# A nanobody against a Vagococcus LytTR-type domain

Let's begin with a tyrosine, the second of an adjacent pair in a loop of our target, an HTH LytTR-type domain-containing protein from Vagococcus. Its ring offers a surface for packing, and its hydroxyl a partner for hydrogen bonds.

The target sequence: MNTYVKVNNHISNATIHFLKNHLYITSHQGYFKGQTISLKCQDIYYVTSTSVFGGKQICFSYENTYYTLYTQGLGMADYFERHLGL

The starting nanobody: QVQLVESGGGSVQAGGSLRLSCAASGVTSRIYFMGWFRQAPGKQREFVAAINLNLGYTYYADSVKGRFTITRDNAKNTMYLQMDSLKPEDTAVYYCNALARTERGNSAEYWGQGTQVTVSS

Modelled complex:
Amino acid sequence: MNTYVKVNNHISNATIHFLKNHLYITSHQGYFKGQTISLKCQDIYYVTSTSVFGGKQICFSYENTYYTLYTQGLGMADYFERHLGL
Amino acid sequence: QVQLVESGGGSVQAGGSLRLSCAASGVTSRIYFMGWFRQAPGKQREFVAAINLNLGYTYYADSVKGRFTITRDNAKNTMYLQMDSLKPEDTAVYYCNALARTERGNSAEYWGQGTQVTVSS
Repeated sequence: MNTYVKVNNHISNATIHFLKNHLYITSHQGYFKGQTISLKCQDIYYVTSTSVFGGKQICFSYENTYYTLYTQGLGMADYFERHLGL
Repeated sequence: QVQLVESGGGSVQAGGSLRLSCAASGVTSRIYFMGWFRQAPGKQREFVAAINLNLGYTYYADSVKGRFTITRDNAKNTMYLQMDSLKPEDTAVYYCNALARTERGNSAEYWGQGTQVTVSS
């Protein structure tokens, strides 16, 4: 899936997918351009989902880094929420 | 509405153990995450341990790994924190925390009143 991700204070467009209990984030621009971040789902915690204009913001912590996934439409939000245990 | 009540705090010598409990009541069926945070005087509140109730994952701050164990009694909507090998640095007010889904699909956050843990050297 392709959407915007905020990593601490940096927003970038990224490809995001879940595979075998990992969340993969591949940035297409800016900070970490072209690099894939791999997060173990078992280490992703304090997951929240909040309705905002046009979608949901799904926020979580991994180690000392704070992430926000900006979703569009019900399908993308449901996909993230199911894999993150909401 | 969810209510959280902590118990089990107290004073112990360094190297000792305590077991904290957090009982959840009210609309508990939508709780998906429960955890413990702590705050020492003059410091920011910090994460200690948690459990994702839907996926079963447990989480620990590096400072407590191997010493603290979080568990859950599903039948009683109660979460426990077993704290072993306690250190003076563990002295804090410990707060129970829960995240639940609202009927509209948002996350709502709940906190207990806190229980004091004091570890003497």

Numbering runs sequentially along each chain, with no antibody scheme. Every structure and binding outcome here was computed, and none was measured.

That tyrosine was target Tyr46, and binder Phe33, Phe37, Asn97, Leu99 and Glu109 surrounded it. The binder's CDR2 lay against target residues 41 to 45 and the end of the target chain, while CDR3 followed the strand from Thr48 to Ser51. Each trial modified the current lead, at first this starting design.

## Trial 1: Y59A

Consider Y59A. Relative to the current lead, predicted affinity fell sharply. In CDR2, Tyr59 had packed against target Asp43, Ile44 and Tyr45 and hydrogen-bonded to the Ile44 backbone. Alanine has neither ring nor hydroxyl, and no reliable pose emerged, suggesting that this particular design depended on those contacts.

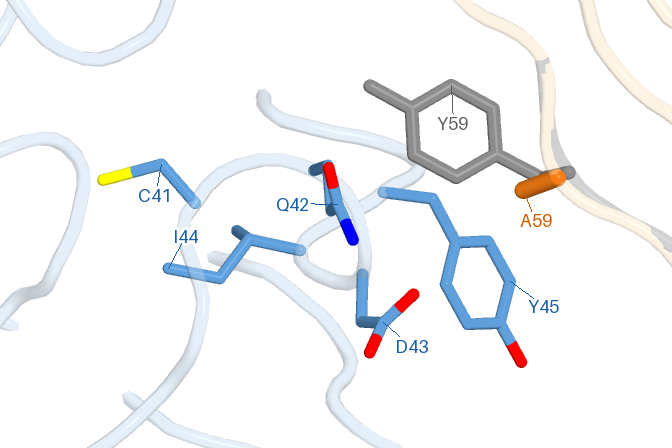
Y59A overlaid on the earlier pose near target Asp43, Ile44 and Tyr45, with the old side chain gray, the new one orange and target residues blue. Throughout, dashed lines are the polar contacts of just the one model drawn; the discussion ignores those that don't recur across predictions.

## Trial 2: F33E, T58E, E109V

The combination F33E, T58E and E109V was predicted to be strongly affinity-reducing. Phe33, in CDR1, had rested against both target tyrosines, Thr58 had grazed target Gln42, and Glu109 had hydrogen-bonded to Tyr46. The complex became uncertain. Putting charge against the rings while removing a hydrogen-bond acceptor may have been costly.

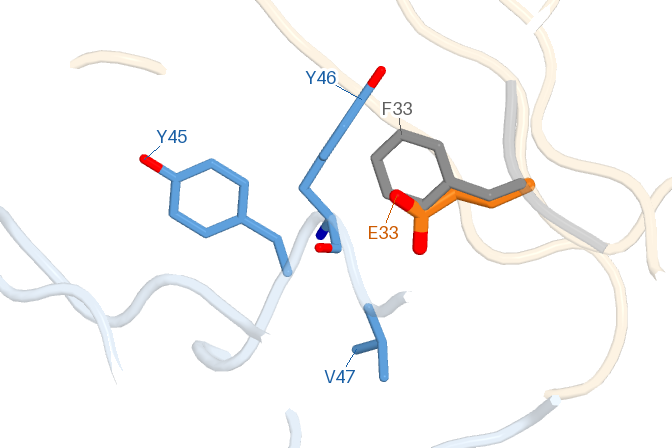
F33E overlaid on the earlier pose beside target Tyr45 and Tyr46.

## Trial 3: Y32N, L55M, E109L

Carrying Y32N, L55M and E109L, the binder was computed to perform far worse than the current lead, with no dependable pose. Tyr32, in CDR1, had linked the target's Val47 backbone to Leu86, a span probably too long for asparagine. Leu55 had packed on target Leu84 and Gly85, and leucine at 109 could not replace glutamate's bond to Tyr46.

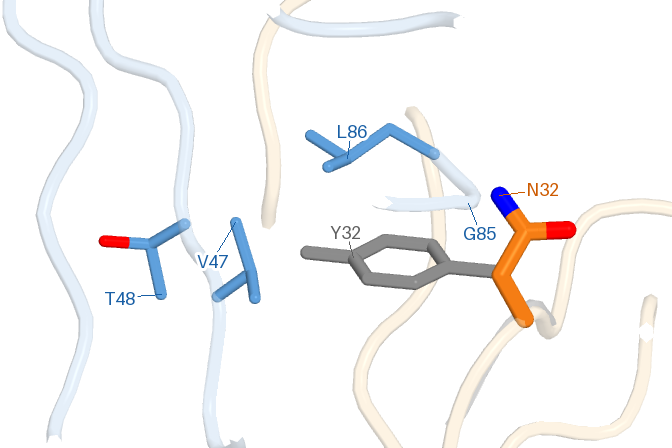
Y32N overlaid on the earlier pose near target Val47 and Leu86.

## Trial 4: Y57F, Y59Q, L99P

Per the model, Y57F, Y59Q and L99P probably impaired recognition severely. The original side chains had covered target residues 41 to 45, Tyr46 and Thr48. Phenylalanine kept a ring, but glutamine gave one up, and proline may have distorted CDR3. Without a trustworthy pose, I couldn't separate those effects.

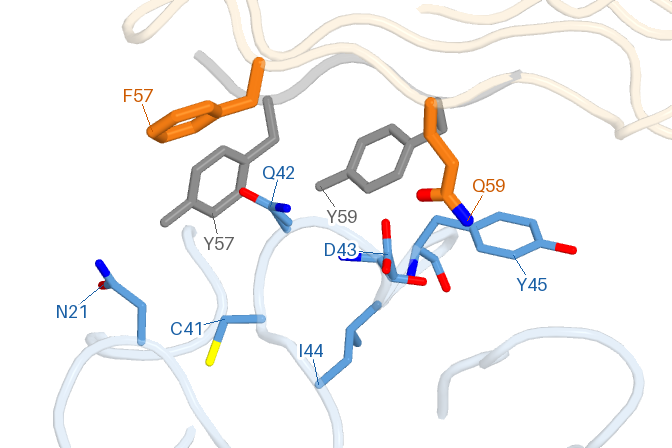
Y59Q and Y57F overlaid on the earlier pose near target Asn21 and Cys41 to Tyr45.

## Trial 5: L55I, Y57W, N97D

Take L55I, Y57W and N97D. Expected affinity dropped steeply, and the binder could not be placed reliably. Isoleucine changed the branching beside target Leu84, tryptophan added bulk beside Cys41 and Gln42, and aspartate put charge where Asn97 had touched and hydrogen-bonded to Tyr46. Any of these might have spoiled the fit.

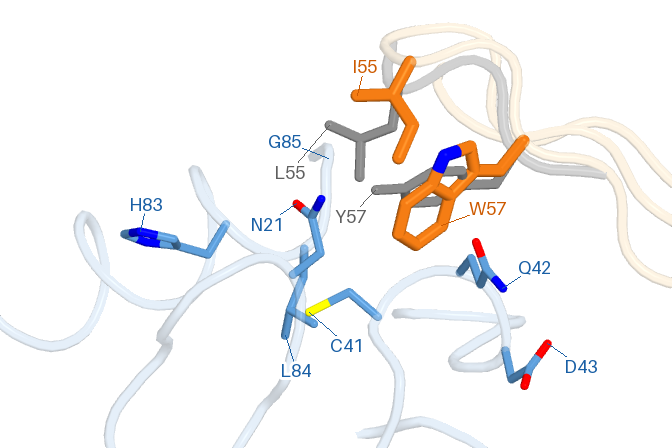
L55I and Y57W overlaid on the earlier pose near target Cys41, Gln42, Leu84 and Gly85.

## Trial 6: Y32D, F33E, N52D

The prediction classed Y32D, F33E and N52D as heavily affinity-reducing, leaving no credible pose. Both CDR1 rings became acids, as did Asn52, which had hydrogen-bonded to the target's Leu84 backbone. Clustered carboxylates are costly to bury, and presumably suited this patch of rings, leucines and backbone poorly.

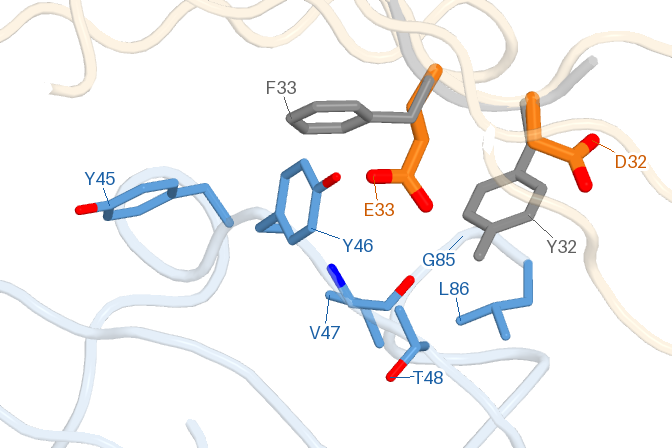
F33E and Y32D overlaid on the earlier pose near target Tyr45, Tyr46, Val47 and Leu86.

## Trial 7: Y57H, T58Q

With Y57H and T58Q, the binder underperformed the current lead in predicted binding. It also docked differently. Where Tyr57 had packed on target Cys41 and Gln42, His57 met Val52 and Phe53 and hydrogen-bonded to the Val52 backbone. Gln58 made no lasting contact. The new arrangement apparently did not compensate for the old.

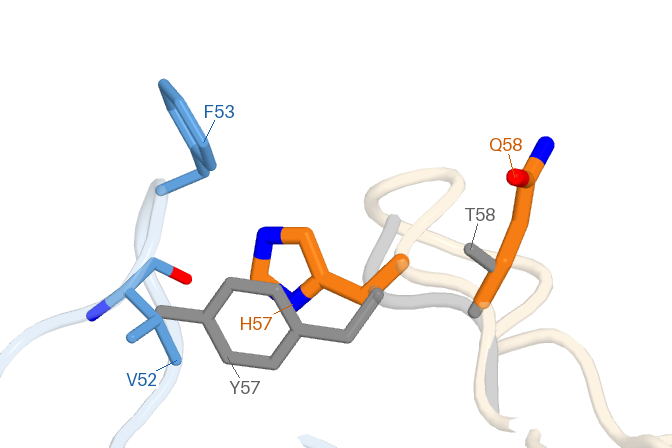
Y57H and T58Q near target Val52 and Phe53, with the old binder overlaid on the new pose.

## Trial 8: L99I

By the model's account, L99I probably left recognition intact. Leucine had packed on target Tyr46 and Thr48, whereas isoleucine reached only Tyr46. Binder Asn97 lost hold of that tyrosine while Glu109 gained packing against it, so the changes may have balanced. The current lead kept leucine.

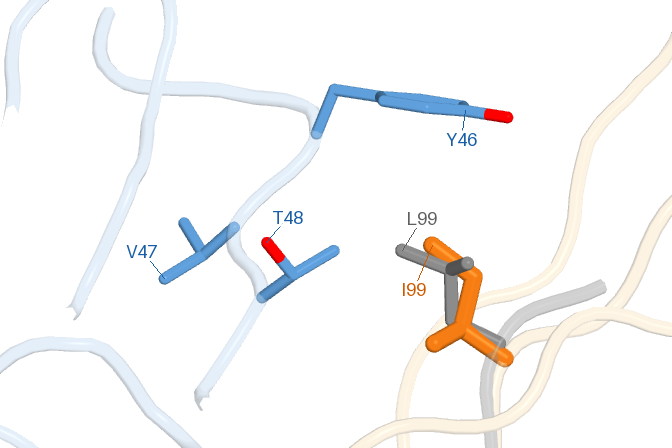
L99I beside target Tyr46, Val47 and Thr48.

## Trial 9: Y59F, L99R, E109I

Now consider Y59F, L99R and E109I. Predicted affinity was greatly lowered, and no convincing pose remained. The replacements removed the side-chain groups that had hydrogen-bonded to target Ile44 and Tyr46, and put a long, charged arginine where leucine had packed. The Tyr46 surroundings were plausibly disrupted.

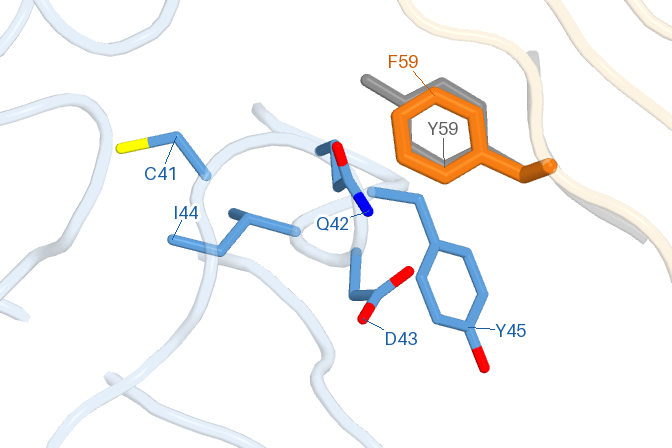
Y59F near target Asp43, Ile44 and Tyr45.

## Trial 10: F33Y, L53V

The pair F33Y and L53V was computed to be roughly affinity-neutral. Tyr33 preserved the packing on both target tyrosines and added a hydrogen bond to the Tyr46 backbone, without evident benefit. Position 53, in CDR2, had no persistent target contact before or after. Neither replacement was kept.

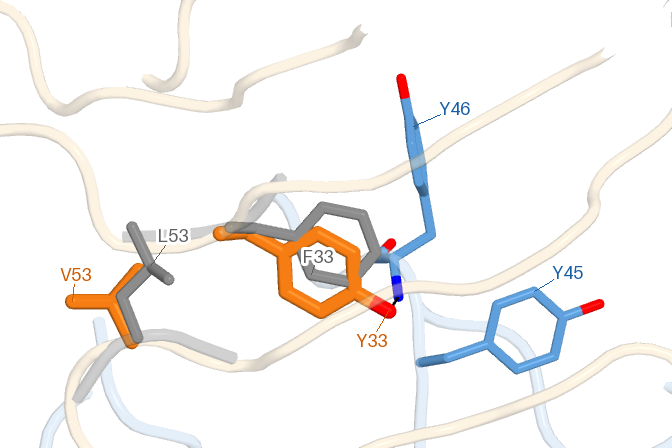
F33Y and L53V, with target Tyr45 and Tyr46.

## Trial 11: N54R

Bearing N54R, the binder outperformed the current lead in predicted binding. In CDR2, Asn54 had packed on target Gly85 and hydrogen-bonded to its backbone. Arginine retained only the packing, so the contacts did not explain the gain. This variant became the current lead.

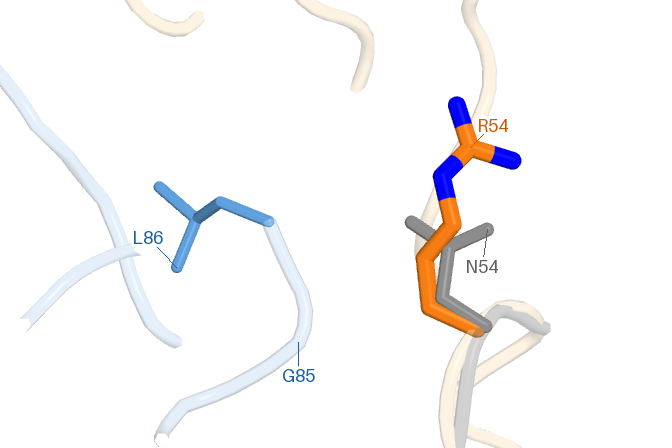
N54R beside target Gly85 and Leu86.

## Trial 12: Y32H, L99G, N106S

According to the model, Y32H, L99G and N106S probably weakened recognition greatly. His32 still touched target Leu86 but lost the bond to Val47. Gly99 gave up leucine's contacts, and binder Asn97 stopped packing on Tyr46. Ser106 kept the bonds to target Ser51 and added packing on Thr50, so I suspected the losses at 32 and 99.

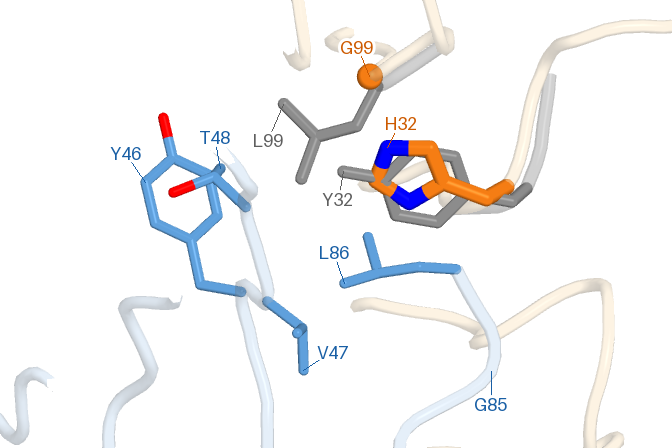
Y32H and L99G near target Tyr46, Val47, Thr48 and Leu86.

## Trial 13: Y32L, Y59V, L99R

Turn to Y32L, Y59V and L99R. Modelled affinity fell far below that of the current lead, and the pose was unresolved. Leucine and valine could not reproduce the tyrosines' side-chain bonds to the target's Val47 and Ile44 backbone. Arginine again brought charge to the packing site on Tyr46 and Thr48, perhaps compounding the damage.

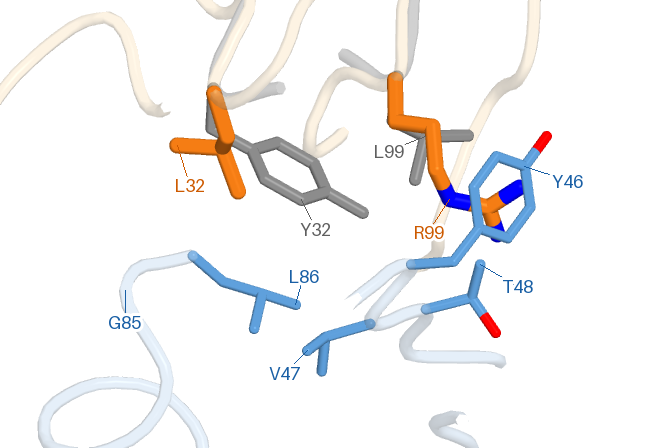
L99R and Y32L overlaid on the earlier pose near target Tyr46, Val47, Thr48 and Leu86.

## Trial 14: Y59A, N106D

Together, Y59A and N106D were predicted to be affinity-enhancing, and both were carried forward. Ala59 kept only the contact with target Asp43, and binder Asn97 lost its bond to Tyr46. In CDR3, Asp106 preserved the hydrogen bonds to target Ser51 and added packing there; a carboxylate accepts well from a serine hydroxyl.

Recall that Y59A alone had fared very badly. With Arg54 and Asp106 present, the ring was evidently dispensable, although this did not show that alanine itself helped.

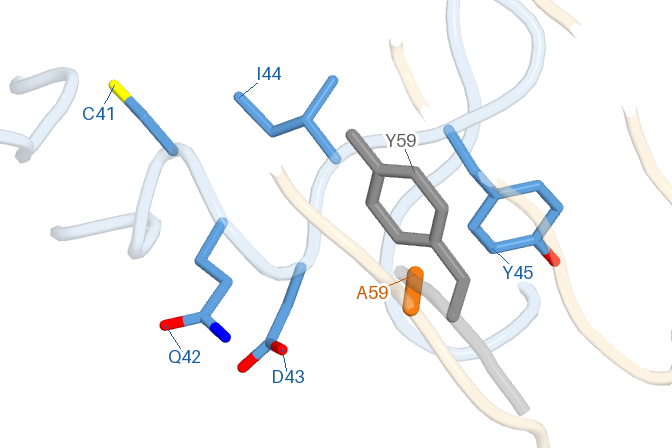
Y59A near target Asp43, Ile44 and Tyr45.

## Trial 15: R101M, R104T

With R101M and R104T in CDR3, predicted binding fell well short of the current lead's. Arg101 had formed a salt bridge with target Glu81 and packed on Leu86, despite nearby Lys56. The pose shifted, and Met101 merely brushed Gln72. Position 104 lost its faint contact with Ser51, while binder Tyr57 and Ala59 parted from target Asn21 and Asp43. Losing the salt bridge seemed the likelier cause.

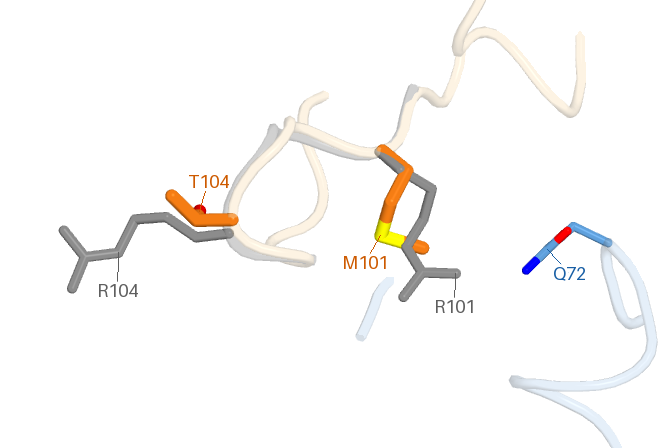
R101M and R104T with target Gln72, the old binder overlaid on the new pose.

## Trial 16: F33Q, R104S, E109D

Per the model, F33Q, R104S and E109D probably enhanced recognition, and all were kept. Gln33 traded aromatic packing for a hydrogen bond to the target's Tyr46 backbone; unlike glutamate, its neutral amide can donate as well as accept. Asp109 maintained the bond to Tyr46, Ser104 made no steady contact, and Asp106 gained packing on target Thr50. No replacement could be credited alone.

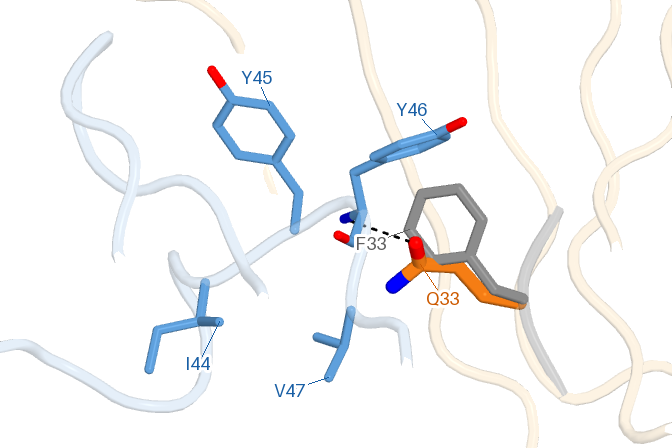
F33Q beside target Tyr45 and Tyr46.

## What this target wants from a binder

The best design carried F33Q, N54R, Y59A, R104S, N106D and E109D. It had a confidently modelled interface and was predicted to bind far better than the start.

Its sequence: QVQLVESGGGSVQAGGSLRLSCAASGVTSRIYQMGWFRQAPGKQREFVAAINLRLGYTAYADSVKGRFTITRDNAKNTMYLQMDSLKPEDTAVYYCNALARTESGDSADYWGQGTQVTVSS

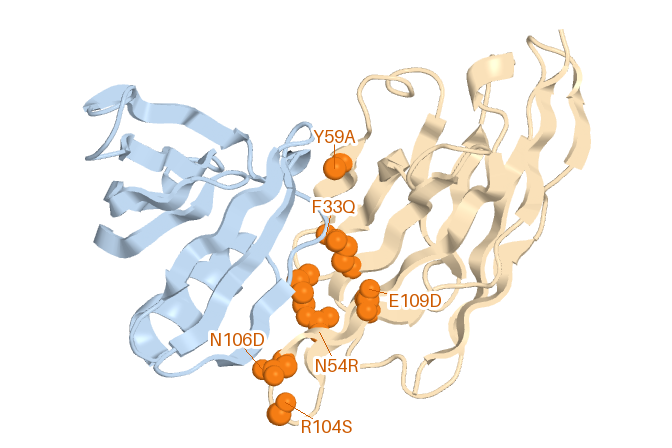
The final complex, with the target pale blue, the binder pale orange and side chains differing from the start as orange spheres.

The predictions favored surrounding target Tyr46 with hydrophobic packing, from binder Phe37 and leucine or isoleucine at 99, and an acidic acceptor at 109. Position 33 accommodated a ring or a neutral amide, while framework Phe47 covered target Tyr45.

Along the target strand, they favored backbone pairing between binder Ser107 and target Ser49, and a small polar residue at 106, aspartate in the best design, facing Ser51. Toward the target's end, they favored binder Tyr32 reaching Val47 and Leu86, Arg101 pairing with Glu81, and Asn52, Arg54 and Leu55 around Leu84 and Gly85. Binder Tyr57 held the edge at Cys41 and Gln42, while the need for a ring at 59 depended on the surrounding design.

The predictions disfavored acids at 32 and 33, smaller side chains at 32, glycine, proline or arginine at 99, hydrophobic residues at 109, and loss of the positive charge at 101. Those replacements all came in combinations, so each warning remains an inference.